# Substitutions in a minibinder against BetI

The target was the HTH-type transcriptional regulator BetI from Micrococcaceae.

Target sequence: MAAVVGTEAAAGAGSRPGVGVREDRKAATRQQIQRATLDLIEDQGLEAVTVGRIAERAGISERTFFRYFGSKEAAAVPGQADLTAALVGAELPPGPPGRILQELTSVSRARFAAEVEHYEFRRISRVLLQEPKLLQVVTRQELDLVEALSASLVERGLLSPLRALLVAEMVACTWRVAWQCFAREEAAGRPADPLDLFEAAVADLAEIAAGAGPAGRQPQS

Starting minibinder, the first template: SREKHRLLFQLSILHYELTAVSDDDEDDEMFDLVREIKEDIKNGNFKEAREKMEEIKEFIEARR

A model of the two together, with the target as the first chain:
Amino acid sequence: MAAVVGTEAAAGAGSRPGVGVREDRKAATRQQIQRATLDLIEDQGLEAVTVGRIAERAGISERTFFRYFGSKEAAAVPGQADLTAALVGAELPPGPPGRILQELTSVSRARFAAEVEHYEFRRISRVLLQEPKLLQVVTRQELDLVEALSASLVERGLLSPLRALLVAEMVACTWRVAWQCFAREEAAGRPADPLDLFEAAVADLAEIAAGAGPAGRQPQS
Amino acid sequence: SREKHRLLFQLSILHYELTAVSDDDEDDEMFDLVREIKEDIKNGNFKEAREKMEEIKEFIEARR
């Protein structure tokens, strides 16, 4: 799964004045590190990049880097750790499986939108096409996300094991399909809005699962 | 190997959560612990890693 699209990332608008100076600084620092990491990957390739060089370019210490990320790969694609933490930590009211899916989809939507608005989604998409090792990392992280979310839903007593796995897969699927379709449109040179693709994926999944077919419904382009 | 991957992924989530509850000028010892856990996992010291991960979980819970 890739993370940022459509606008120059790192807009300081992600945090309101008065919400918390601490939250504003953390978001800005993550964005600094991600930008520096992507700059170096694009210039030198992933293999040549070191945490020391990232820290130097970002104007921070290696100690500060390690406060935010465990590796250069994590710094390049931080949205997957962020998404997983948000999903596993979500406050979920008890309810039918469809309601739980709706709540988790809402969390996923919010994180996807934040990545589109505040991170280098378009740059990450290009880098993933150029760096097979990063694509392998992202793919592994999606499998791990599904396992972690599924296990959390079972441990919390919210869903049976089979349903928990299905719900976790549906959440991961809508994010991945939105990204894949966006990347395909970008490669073809066609304008695409990744948020519209996300909403289309959510709506289409619901329609397909209900067995009604695609009659009359049009995805946004 | 599968246990190693699973623990590394769980550690990445704990690391993210730790950053969310920590100030820039505090809790460096907890971030040192994250790095120590990563080395334990890479070296196959899974019992030690899990015990230390519980310490981080307790720290995070105290700050929520």

All structures and binding outcomes here were predicted by computer, and none was measured.

## 1. F9->D + H15->F

On binder helix 1, F9 lay against target T84, D144 and L145, while H15 hydrogen-bonded to the target backbone at F66 and R67 and touched F69. Predicted binding was much weaker. The variant had no reliable pose, though a charge at an aromatic packing site and the loss of histidine's hydrogen bonds could both have hurt.

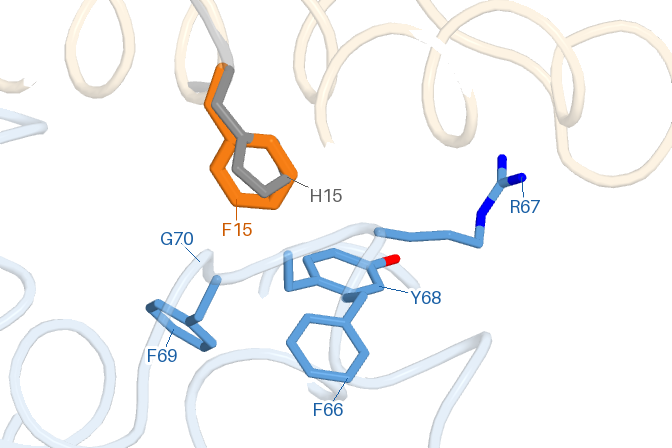
H15->F overlaid on the template's pose near target F66, R67 and F69, with the old side chain gray, the new one orange and target residues blue. The close-ups each come from a single predicted structure, whose polar contacts are dashed; the discussion ignores those that don't recur across predictions.

## 2. Y16->P + T19->V

Binder Y16 touched target R30 and hydrogen-bonded to D82; T19, also on helix 1, hydrogen-bonded to target K26 and R67 and rested on Y68. The pair weakened predicted binding sharply, and the binder could not be placed with confidence. Proline probably disrupted the helix, and valine lacks threonine's hydroxyl.

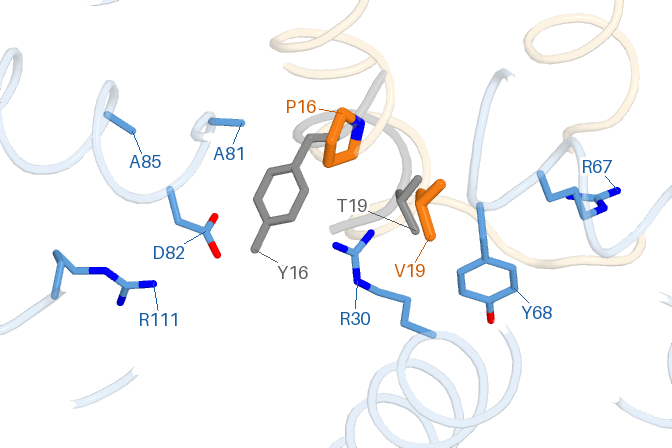
Y16->P and T19->V with target R30, R67, Y68 and D82.

## 3. I13->H + Y16->H

In the template, helix 1 residue I13 contacted target T84, and Y16 met target R30 and D82. Binding was predicted to be weaker, and the pose was uncertain. Histidine may have been too polar for position 13, but its effect could not be separated from the change at 16.

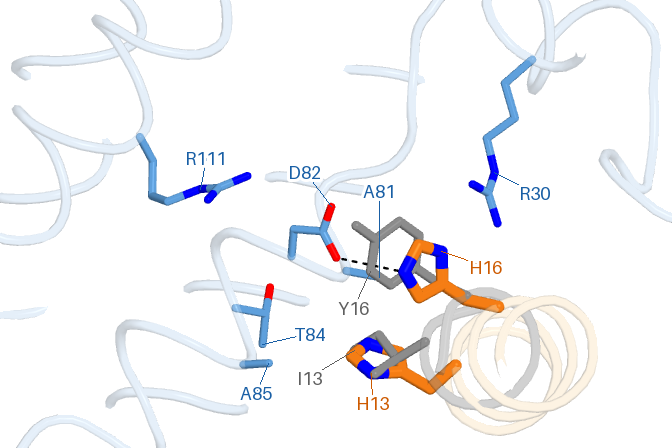
I13->H and Y16->H near target R30, D82 and T84.

## 4. I13->V + F31->K

Binder I13 sat against target T84, and F31, on helix 2, against target R67. This variant had far weaker predicted binding and no dependable pose. Lysine would have put a positive charge beside an arginine, while the shorter valine may have loosened the packing.

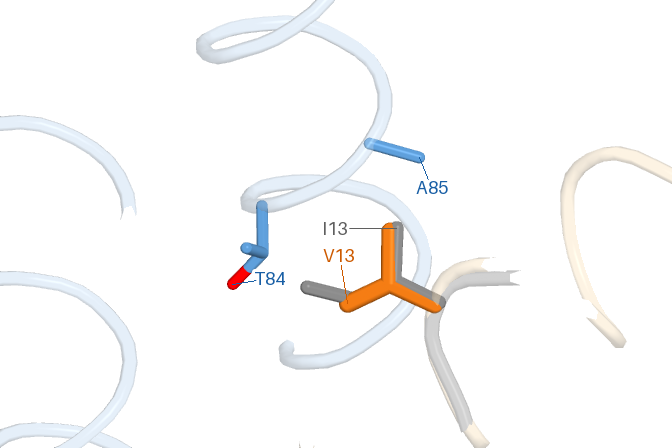
I13->V overlaid on the template's pose beside target T84 and A85.

## 5. D24->I + F31->V

D24, in the binder loop between helices 1 and 2, formed a salt bridge with target R25 and a backbone hydrogen bond to R67, the arginine that binder F31 touched. Predicted binding became much weaker. No trustworthy pose emerged, but removing both a charge pair and an aromatic contact was a plausible cause.

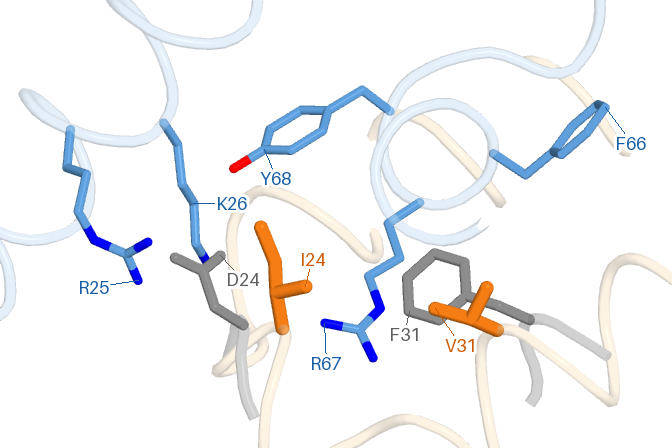
D24->I and F31->V with target R25, K26, F66 and R67.

## 6. T19->E + D24->E

Binder T19 contacted target K26, R67 and Y68, and binder D24 engaged target R25 and R67. Predicted binding was stronger, and the variant became the template.

E19 kept the backbone bond to target K26 and the Y68 contact, and added salt bridges to K26 and R30. E24 still paired with target R25 and now leaned on K26. The added charge pairing in this basic patch probably outweighed the hydrogen bonds lost, from both positions to target R67 and from binder A20 to target K26, although neither substitution was tested alone.

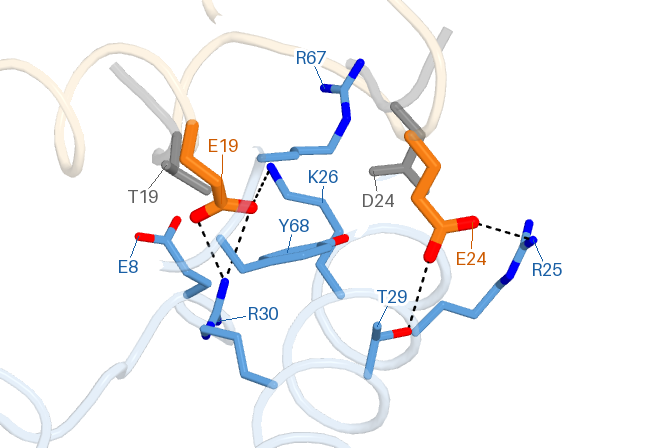
T19->E and D24->E among target R25, K26, R30 and Y68.

## 7. D28->M + F31->I

Both helix 2 residues met target R67, D28 through a salt bridge and F31 through packing. The result was weaker predicted binding. M28 touched target R63 and R67, and I31 still reached R67, but the salt bridge was gone, and a backbone bond to R67 passed from binder E26 to S22. Aliphatic packing seemed a poor replacement for an acid and a ring around this arginine.

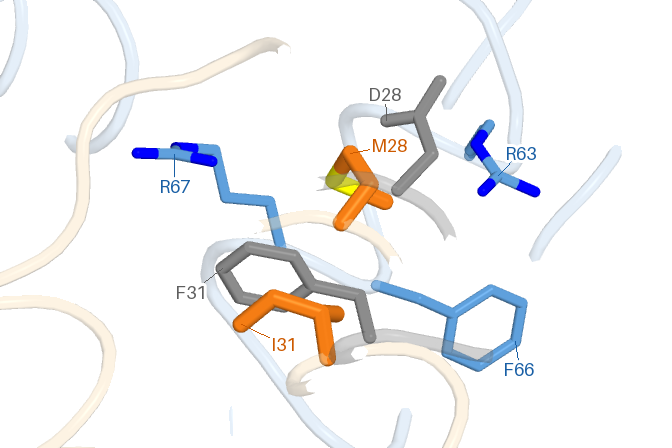
D28->M and F31->I beside target R63, F66 and R67.

## 8. Q10->E + K38->Q

Q10, on binder helix 1, had no lasting target contact, while K38, on helix 2, hydrogen-bonded to the backbone of target G70. Predicted binding strengthened, so both substitutions were carried forward. E10 also lacked a steady partner, Q38 preserved the G70 bond, and binder R35 no longer sat close to the like charge of target R63. A more negative binder may have suited this basic surface, though the direct contacts explained little.

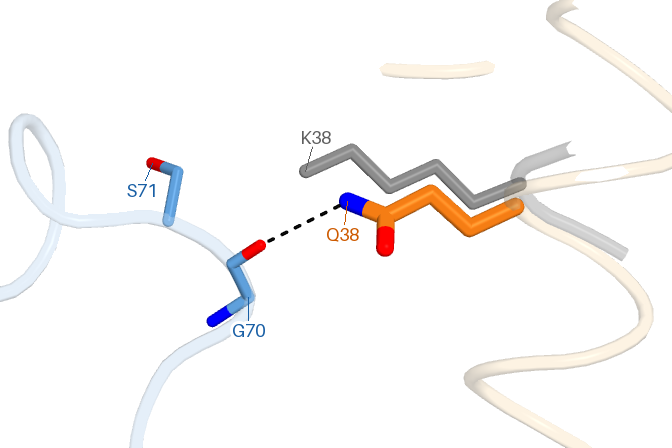
K38->Q next to target G70 and S71.

## 9. E19->V + R35->N

Binder E19 bridged to target K26 and R30, and R35, on helix 2, lay against target F66. Binding was predicted to be far weaker than the template's. V19 touched target K26 and Y68 without the salt bridges, and N35 only grazed F66. These losses apparently outweighed gains elsewhere, including a salt bridge from binder R2 to target E147.

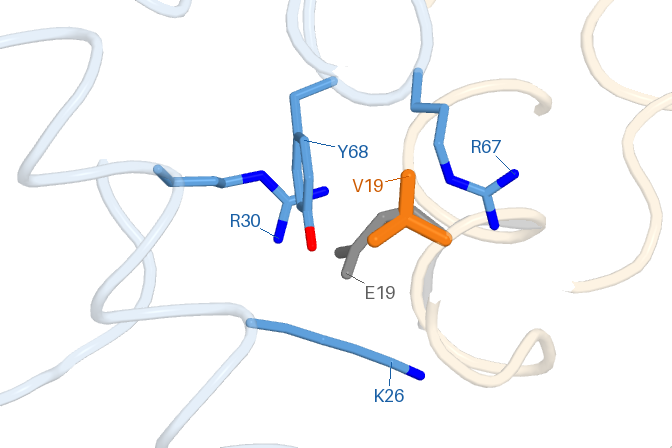
E19->V with target K26, R30, R67 and Y68.

## 10. I13->M + Y16->H

In this template, I13 touched target A81 and T84, while Y16 touched target A81 and hydrogen-bonded to D82. Predicted binding was essentially unchanged, and the template was retained. M13 additionally reached target A85, H16 reproduced tyrosine's contacts, and binder D28 gained a salt bridge with target R63. The substitutions may each have been neutral, or may have offset one another.

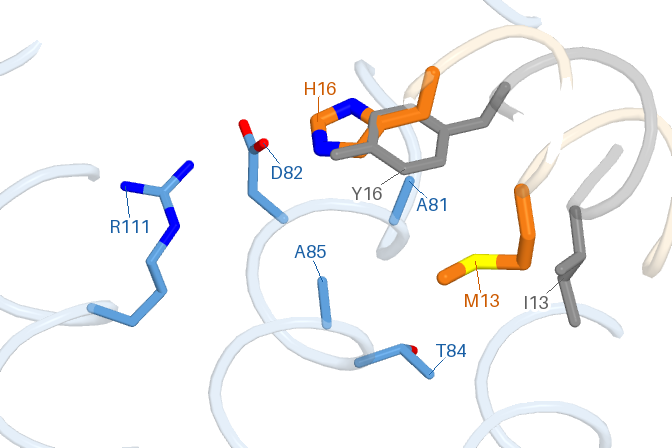
I13->M and Y16->H near target A81, D82, T84 and A85.

## 11. R6->E + R35->F

R6, on binder helix 1, only brushed target E147, and binder R35 rested on target F66. Much weaker predicted binding followed. Neither new residue held a steady target contact, although binder D28 gained a bridge to target R63. Losing the F66 contact may have mattered, as may placing an acid near E147.

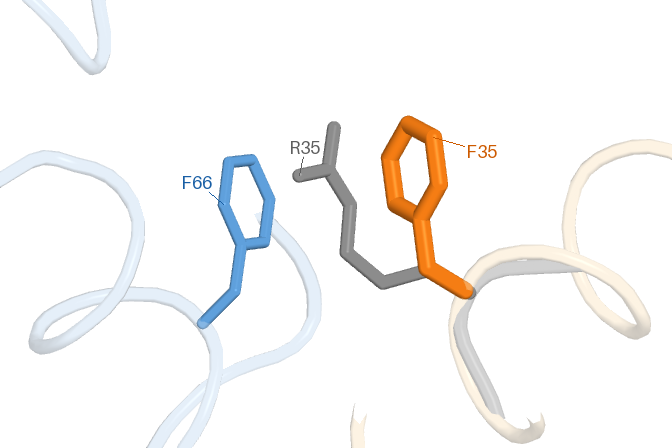
R35->F and target F66.

## 12. F9->H + E19->Q

Binder F9 lay on target T84 and D144, and binder E19 paired with target K26 and R30. Together the substitutions made predicted binding far weaker. H9 kept only T84, and binder Y16 lost target A81. Q19 hydrogen-bonded to target R30 and the backbone of R67 and Y68 but formed no salt bridges. Neutral hydrogen bonds may not have replaced the charge, and reduced packing could have added to the cost.

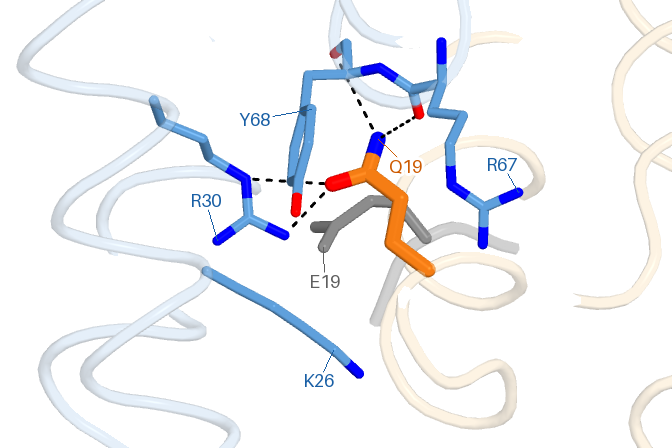
E19->Q among target K26, R30, R67 and Y68.

## 13. I13->M + K47->E

Binder I13 contacted target A81 and T84, whereas K47, on helix 3, had no persistent target contact. The variant showed stronger predicted binding and became the template. M13 extended to target A85, binder D28 bridged to target R63, and E47 made no steady contact. The same contacts had appeared in variant 10 without a net gain, so either E47 helped through overall charge or H16 had masked a benefit of methionine, or both.

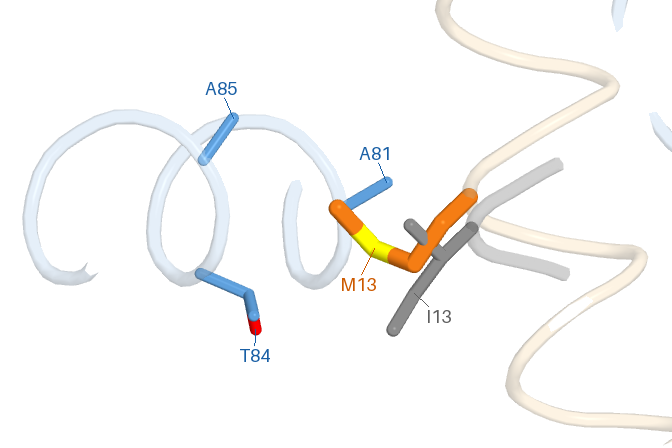
I13->M against target A81, T84 and A85.

## 14. E19->A + E24->D

Binder E19 had salt bridges to target K26 and R30 and touched Y68; binder E24 paired with target R25 and leaned on K26. Predicted binding came out much weaker. A19 retained only the backbone bond to K26, while D24 kept the R25 bridge and regained its backbone bond to target R67. The contacts pointed to position 19 as the likelier cause, without isolating it.

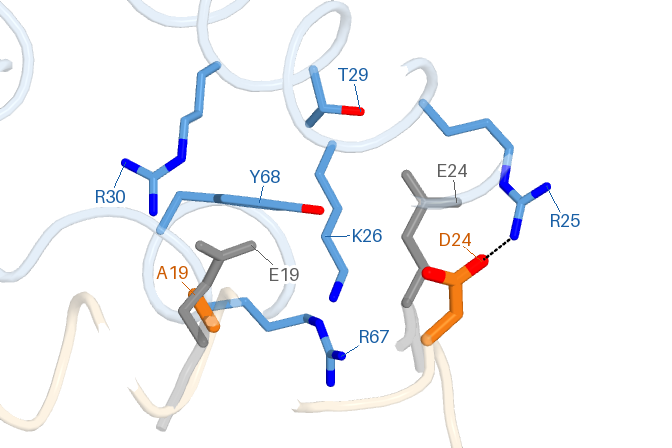
E19->A and E24->D with target R25, K26, R30 and R67.

## 15. F9->R + E19->T

The template's F9 was seated on target T84, D144 and A148, and its E19 bridged to target K26 and R30. This combination greatly weakened predicted binding. R9 formed a salt bridge with D144 and T19 recovered its original contacts, but the pose shifted and binder M13 lost target A81, T84 and A85. The new charge pair apparently could not repay the lost packing and E19 bridges.

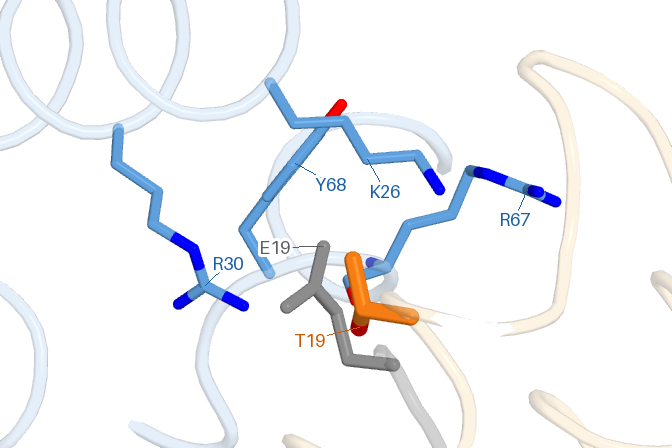
E19->T beside target K26, R30, R67 and Y68.

## 16. A20->S + R35->E

A20, on binder helix 1, lightly touched target R22 and K26, and binder R35 lay against target F66. Predicted binding was weaker. S20 grazed K26 and E35 still met F66, while binder D28 lost its packing against target R63. These small contact changes did not clearly explain the result.

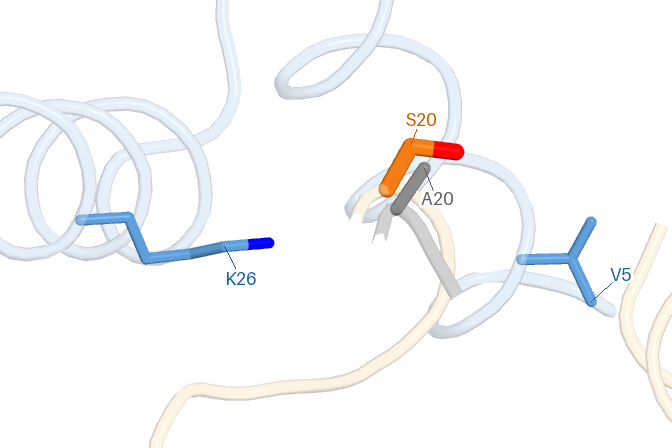
A20->S near target V5 and K26.

## The final design and what BetI wants from a binder

The best design was variant 13, carrying Q10->E + I13->M + T19->E + D24->E + K38->Q + K47->E. Its predicted binding was much stronger than the starting design's, and its interface was modelled with confidence.

Final sequence: SREKHRLLFELSMLHYELEAVSDEDEDDEMFDLVREIQEDIKNGNFEEAREKMEEIKEFIEARR

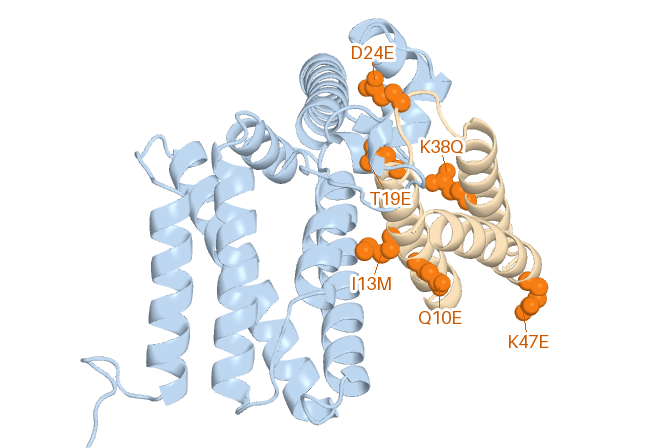
The whole final complex, with the target pale blue, the binder pale orange and side chains that differ from the start as orange spheres.

The predictions favored acidic side chains facing the target's basic patch: binder E19 for target K26 and R30, binder D23 and E24 for target R25, and binder D28 and D32 around target R63 and R67. Along helix 1, they favored bulky side chains, with F9, M13 and Y16 covering target A81, D82, T84, A85, D144 and A148. Binder H15 and Q38 supplied hydrogen bonds to the target backbone, aromatic F31 lay against target R67, and long R35 against target F66.

Predicted binding was weaker in every variant that removed the charge of E19, put a polar or charged residue at 9, replaced F31 or R35, or introduced proline into helix 1. Those are the changes to avoid, with the caution that substitutions always came in pairs, so each position's share remains an inference.